Researcher: The target is an AP2/ERF domain-containing protein from Schizotequatrovirus.

Target sequence: MKKVCGVGINDIKNSNKQKFKRVWASMLERAYSTIWASKHPTYNNVTVCDDWHVLSSFKTWFDMHYVDGWQLDKDLIDPDSKIYSPETCAFVPQYLNKLETDSAGIRGEYPKGVHFHKKAQKYKAQITVDNKPVHLGLFDTVDDAHDAYQIAKSEHVLNVVIPRAIADGVDSRVIESLRSRY

Starting minibinder: QDSKAERREKRKLRTQILRELLKKLGIYPGELLYDKDAKSAFLAANRETRNMSIAELEAKLAAARQ

Here is the predicted structure of the unmutated complex.
């Protein structure tokens, strides 16, 4: 069987060490691997567009869009999309790739930026900026703490992240999508 | 019941309304810890908007920006 993850057709000989092949194989794994789906439930029902099941077709797009050191992202242009395609994908720097990670699926029972402060018997809101925690306050409810986090997140995205992404030359579809959501 | 897209839009609108409030108060969210009256105003606005429809949120945001 020559198909990668049951669907991918590698039509380029001696491509295994090439970056475009590694990115392509990882994308197929994230969409179609049952092992990956069991570890990352948010990837349930993710697919890849028909053209990108063939490596050479993906490579044509890759060659036009790849930026060394950046990661393939399918979520920033359209966070509701469940498909990898030219219309949904861009290469982005890591700070964008990590921007909208769901904390509830990663860190536990509280929404992102919130944890329980046992001594105070209140919920602490916190945002991490440039790897430094910023304390946003203690609140009587989870909802109030999470709201404080979301306002701080919006301010950080609009005033810091978007100007940085523009300066770095990030795909304008990513920039416009971020502006519409924050 | 709200769709995923509707929940995201409500969250965006509520965040923008609260940003306008904080801007008019001259405070950054991290400063709420140090100003009891500002924290009280923030929490009241927060609770007021939490259950609003998209149309209500759009109207409130437009008013806040005037």
């Amino acid at each position: 069987m020559k198909k990668v993850c049951g669907v991918g057709i590698n039509d380029i000989k001696n491509s295994n060490k090439q970056k475009f092949k590694r990115v392509w194989a990882s994308m197929l794994e994230r969409a179609y691997s049952t092992i990956w789906a069991s570890k990352h439930p948010t990837y349930n029902n993710v697919t890849v567009c028909d053209d990108w099941h063939v490596l050479s077709s993906f490579k044509t797009w890759f060659d036009m869009h790849y930026v060394d050191g950046w990661q393939l992202d399918k979520d920033l242009i359209d966070p509701d999309s469940k498909i990898y395609s030219p219309e949904t994908c861009a290469f982005v720097p890591q700070y964008l790739n990590k921007l909208e990670t769901d904390s509830a699926g990663i860190r536990g029972e509280y929404p992102k930026g919130v944890h329980f402060h046992k001594k105070a018997q209140k919920y602490k809101a916190q945002i991490t900026v440039d790897n430094k925690p910023v304390h946003l306050g203690l609140f009587d409810t989870v909802d109030d703490a999470h709201d404080a986090y979301q306002i701080a997140k919006s301010e950080h995205v609009l005033n810091v992240v978007i100007p940085r992404a523009i300066a770095d030359g990030v795909d304008s579809r990513v920039i416009e999508s971020l502006r519409s959501r924050y | 019941q709200d769709s995923k897209a509707e929940r995201r839009e409500k969250r965006k609108l509520r965040t923008q309304i609260l940003r306008e409030l904080l801007k008019k108060l001259g405070i950054y969210p991290g400063e709420l810890l140090y100003d009891k009256d500002a924290k009280s105003a923030f929490l009241a606005a927060n609770r007021e908007t939490r259950n609003m429809s998209i149309a209500e949120l759009e109207a409130k945001l437009a008013a806040a920006r005037q």

Modeller: All structures and binding effects here are computed estimates, and none has been tested experimentally.

Researcher: Is K39F predicted to give the target a stronger partner than the starting design?

Modeller: No, a far weaker one. The binder's K39, in helix 2, hydrogen-bonds to the backbone of target L138 and rests against F139. Phenylalanine's side chain cannot make that bond, which may matter, but the mutant has no reliable placement from which to read new contacts.

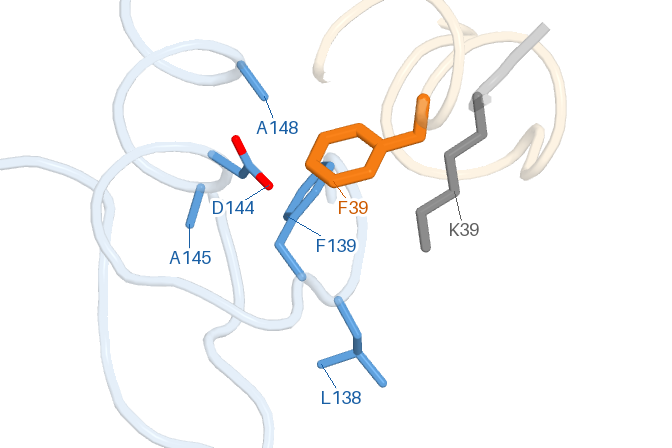
K39F overlaid on the earlier pose near target L138 and F139, with the old side chain gray, the new one orange and target residues blue. Each close-up shows one of several predicted models, with close polar atoms joined by dashes; the text follows the consensus of the predictions, so the two can differ.

Researcher: Does L18N make the modelled association less stable?

Modeller: No, it becomes more stable. Leucine and asparagine at this helix 1 position both touch target I151, and binder L33 gains contact with target H135. The contacts don't explain why a polar residue does better beside a hydrophobic one. This mutant becomes the working design.

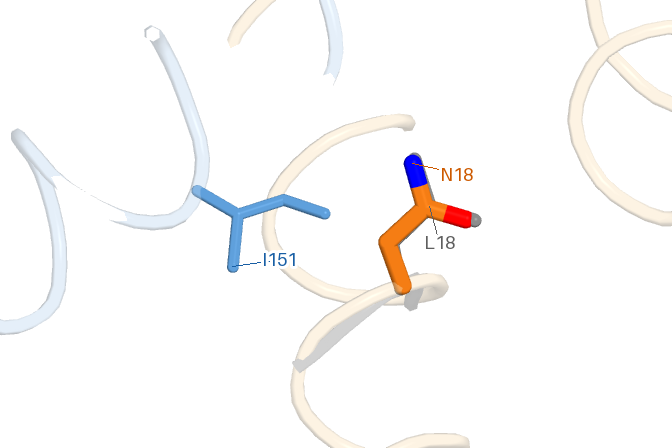
L18N beside target I151.

Researcher: Is L32H predicted to strengthen or weaken binding?

Modeller: Neither; predicted binding stays about the same. In the binder's loop, leucine only grazes target L136, and histidine only grazes I151. Binder R47 gains a salt bridge to target D144 while a few other contacts go, so the changes may cancel. L32 stays.

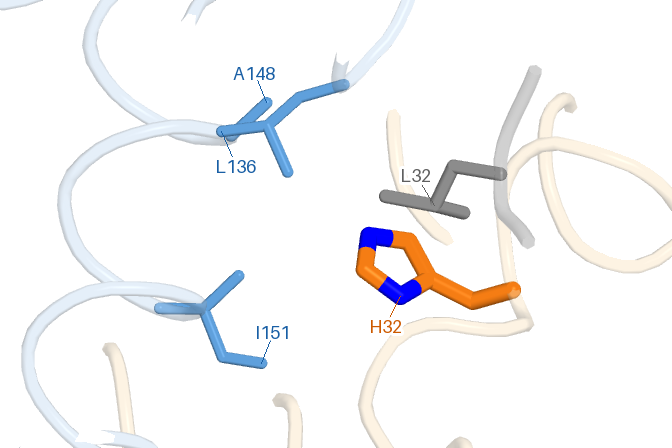
L32H near target L136 and I151.

Researcher: If K12P were built, would it beat the working design at binding?

Modeller: Probably not; they are predicted to be even. Binder K12, in helix 1, hydrogen-bonds to the backbone of target S180 and touches R181. Proline keeps only the R181 contact, while binder R19 gains a hydrogen bond to target S154. The S180 bond seems dispensable, but the mutation isn't kept.

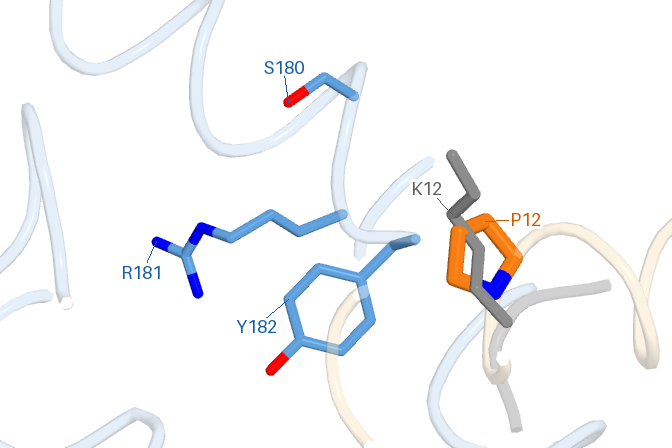
K12P near target S180 and R181.

Researcher: Could you check whether P29L gives the target a stronger partner?

Modeller: No, the prediction is a weaker one. The binder's loop proline lies against target I151, A152 and E155. Leucine loses E155, and binder F42 and N46 both lose target D147. Proline's rigid ring may help hold the loop in shape, so it stays.

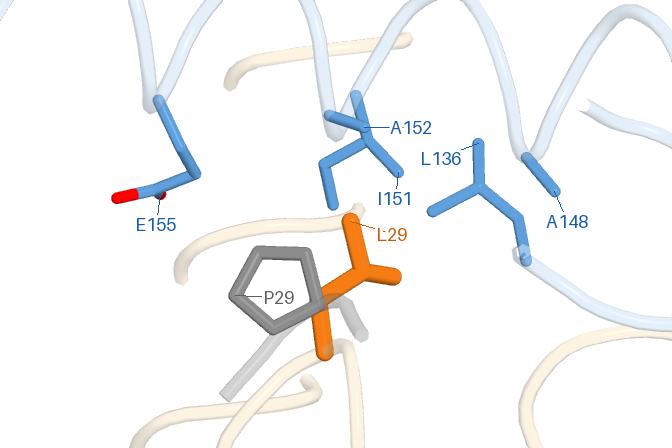
P29L near target I151, A152 and E155.

Researcher: Do R19K, L22I and L33Y together make the association less stable?

Modeller: Yes, it is predicted to become less stable. In helix 1, K19 still touches target E155 but trades arginine's salt bridge there for a hydrogen bond to S154, and I22 scarcely reaches target I151, which leucine contacted. In the loop, Y33 moves from target H135 and G137 to L136. No single mutation can be blamed, and none is kept.

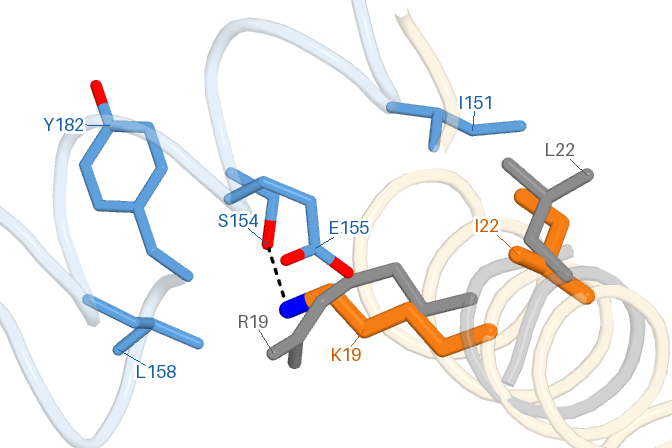
R19K and L22I near target I151, S154 and E155.

Researcher: Is K39L predicted to strengthen or weaken binding?

Modeller: To weaken it. Leucine loses lysine's hydrogen bond to the target's L138 backbone and only brushes F139. It apparently removes a polar anchor without supplying useful packing in return. K39 stays.

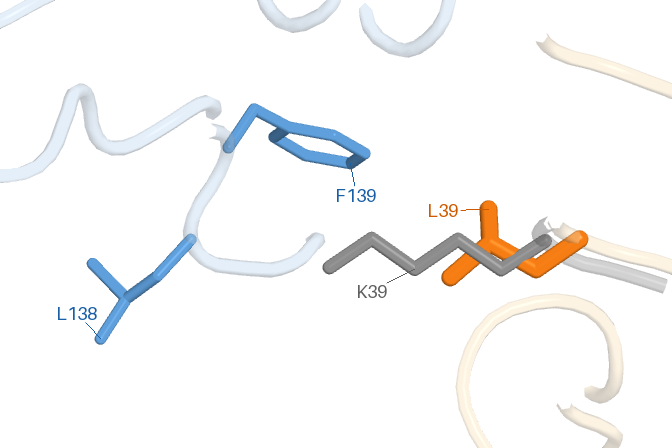
K39L beside target L138 and F139.

Researcher: Would a mutant with R14P, L33I and K39R beat the working design?

Modeller: Probably not; it is predicted to fall far short, with no dependable bound arrangement. Binder R14 had a salt bridge to target D147, L33 touched H135 and G137, and K39 bonded to L138. Proline removes a charge and could distort helix 1, but its effect can't be separated from the others. All three are dropped.

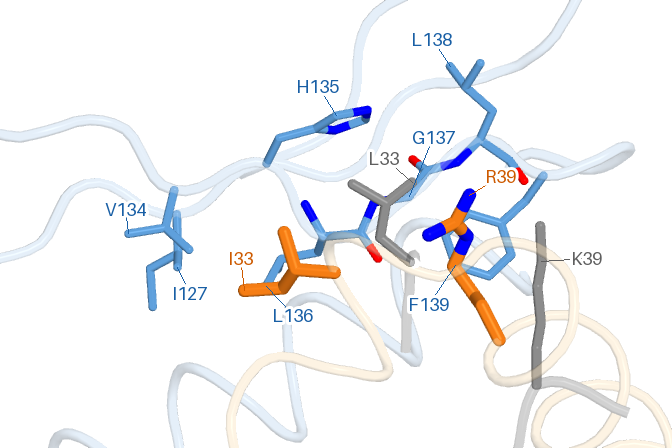
L33I and K39R overlaid on the earlier pose near target H135, G137, L138 and F139.

Researcher: Does F42Y give the target a stronger partner?

Modeller: No, a weaker one is predicted. In helix 2, both rings contact target F139, D147, A148 and I151. Tyrosine adds hydrogen bonds to the backbone of D144, D147 and A148, while binder L22 loses target I151. Burying a hydroxyl against an already hydrogen-bonded helix may cost more than it returns. F42 stays.

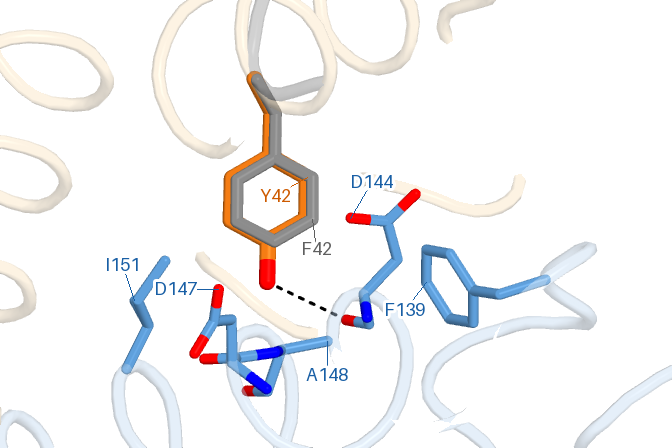
F42Y among target F139, D144, D147, A148 and I151.

Researcher: Does L32F make the association less stable?

Modeller: Yes, in the model it does. Where leucine grazed target L136, phenylalanine settles against I151. Binder P29 loses I151 and L33 loses target H135. Histidine caused those same losses without a predicted penalty, so they don't explain the difference. L32 stays.

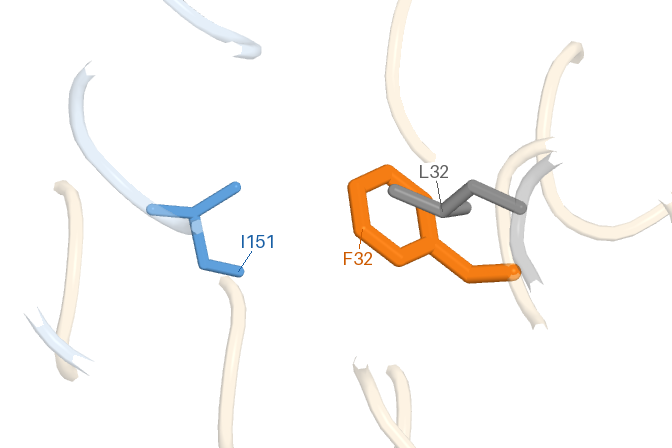
L32F beside target I151, with the old binder overlaid on the new pose.

Researcher: Is K12Q predicted to strengthen or weaken binding?

Modeller: Neither. Glutamine still touches target R181 and hydrogen-bonds to its backbone instead of S180's. As with proline, losing lysine's charge seems to cost little. The working design is unchanged.

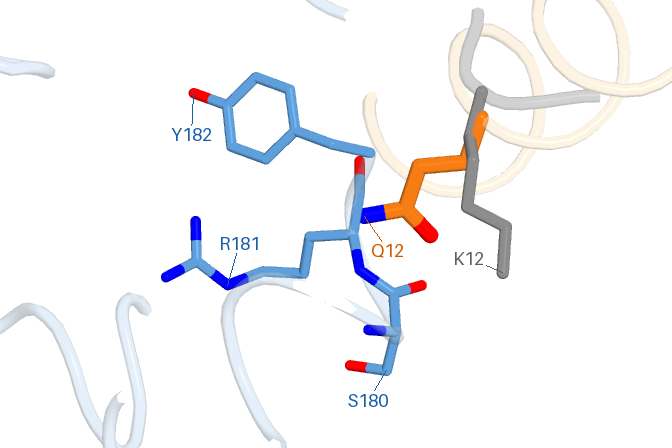
K12Q near target S180 and R181.

Researcher: If K12R were built, would it beat the working design?

Modeller: Most likely, going by the prediction. Arginine keeps lysine's contacts with target S180 and R181 and also reaches Y182. Binder T15 gains target Q150 and binder Q16 bonds to target S154, though L43 loses target F139. The long side chain and its flat tip may cover more surface. R12 joins N18 in the working design.

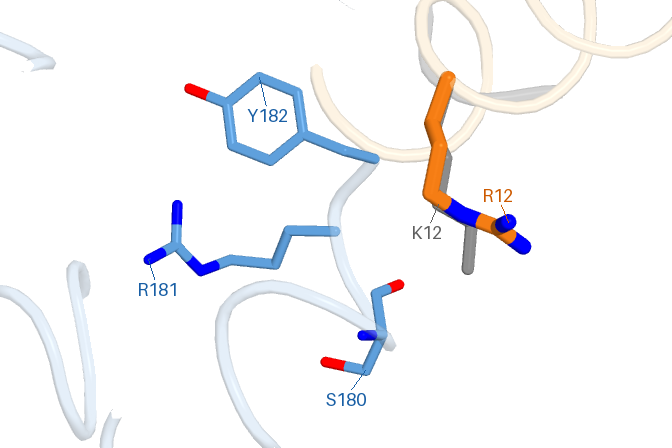
K12R beside target S180, R181 and Y182.

Researcher: With R12 in place, does K39F give the target a stronger partner?

Modeller: No, a far weaker one is predicted. The ring leaves lysine's site at target L138 and F139 for A148 and I151, and the binder shifts. Its R12 loses the bond to target S180, and T15 loses target Q150 and I151. Fitting the ring here seems to pull helix 1 out of position. K39 stays.

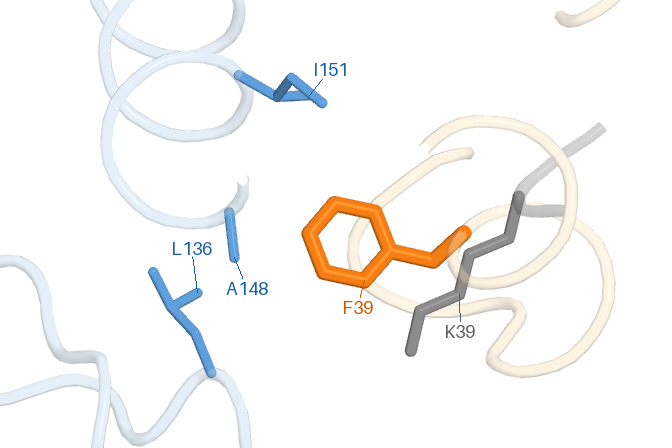
K39F near target A148 and I151, with the old binder overlaid on the new pose.

Researcher: Does T15V make the association less stable?

Modeller: Yes, predicted stability falls. Both residues touch target Q150 and I151 from helix 1, but valine lacks the hydroxyl. Binder Q16 loses its bond to target S154, and binder R8 approaches the like-charged target R181. These indirect changes may explain the drop. T15 stays.

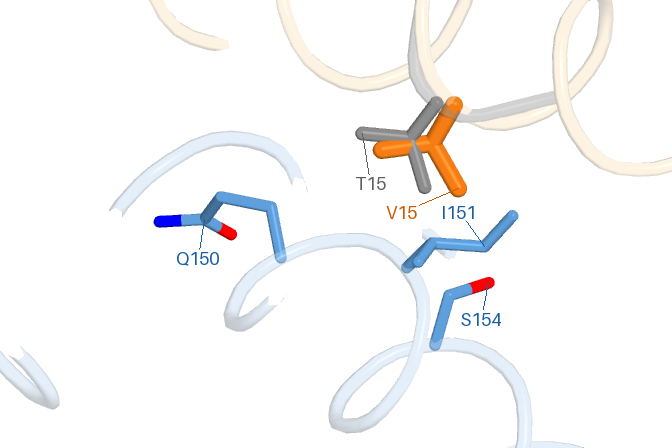
T15V near target Q150, I151 and S154.

Researcher: Are R8L, R11N and R12E together predicted to strengthen or weaken binding?

Modeller: To weaken it greatly, leaving no trustworthy pose. These helix 1 arginines supplied, respectively, a salt bridge to target D80, contact with Q150, and contacts with S180 through Y182. Removing three positive charges and adding a negative one plausibly suits this aspartate-rich site poorly, though the individual effects are unknown. The arginines stay.

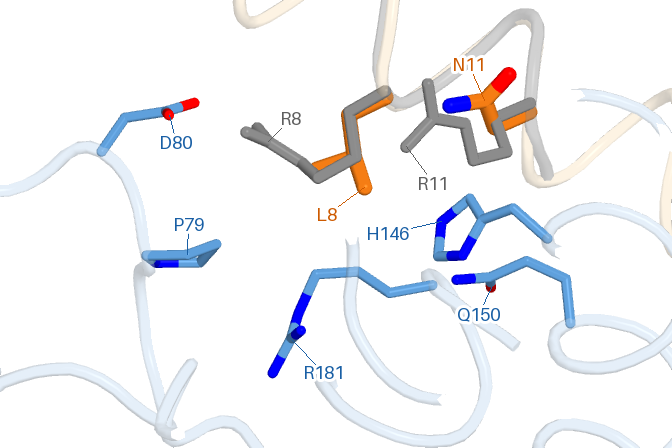
R8L and R11N overlaid on the earlier pose near target D80, Q150 and R181.

Researcher: Would a mutant with L33S, K39F and E48G beat the working design?

Modeller: Most likely; it is predicted to bind better and is carried forward. S33 gives up target H135 and G137. F39 loses the L138 bond but contacts target F139, A148 and I151 together. Position 48, in helix 2, has no lasting target contact before or after. Binder Y34 now bonds to the target's L136 backbone, and K36 meets target H135 and L136. Since K39F alone fared badly, its companions may let the binder rearrange around the ring, but neither is tested alone.

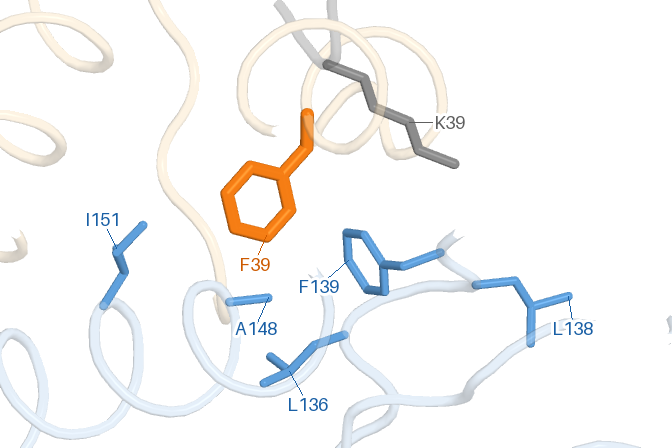
K39F among target F139, A148 and I151.

Researcher: Which design is best overall?

Modeller: That one, carrying K12R, L18N, L33S, K39F and E48G. It is predicted to bind far better than the start, with a confidently modelled interface.

Final sequence: QDSKAERREKRRLRTQINRELLKKLGIYPGELSYDKDAFSAFLAANRGTRNMSIAELEAKLAAARQ

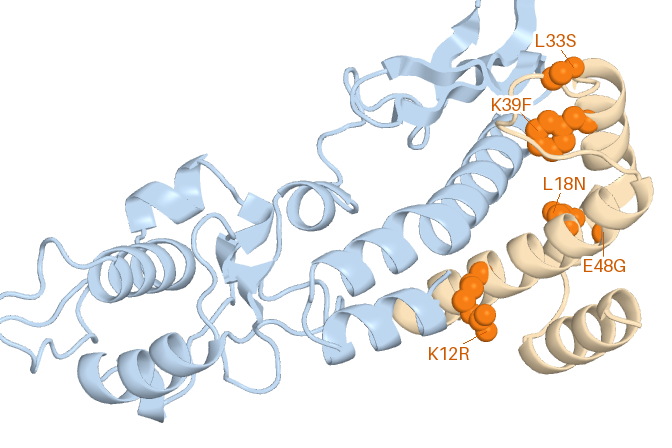
The final complex, with the target pale blue, the binder pale orange and side chains that differ from the start as orange spheres.

Researcher: What does this target want from a binder?

Modeller: The predictions favor a packed center flanked by positive charges. Target I151 is the hub, met by binder T15, N18, L22, P29 and F39, while F39 and L43 cover target F139 and A148. Hydrophobicity isn't always preferred: asparagine beats leucine at 18, and threonine beats valine at 15.

Around that center, binder arginines pair with target acids: R8 with D80, R14 with D147, R19 with E155, R47 with D144, and R50 with D144 and D147. These pairings come from the modelled structure, and none is tested singly. At binder position 12, arginine does best of the residues tried, reaching target Y182.

The predictions argue against stripping helix 1 of its arginines, replacing P29 with leucine, or putting phenylalanine at 32 or tyrosine at 42. At 39 they favor lysine and its backbone hydrogen bond, unless phenylalanine arrives together with S33 and G48.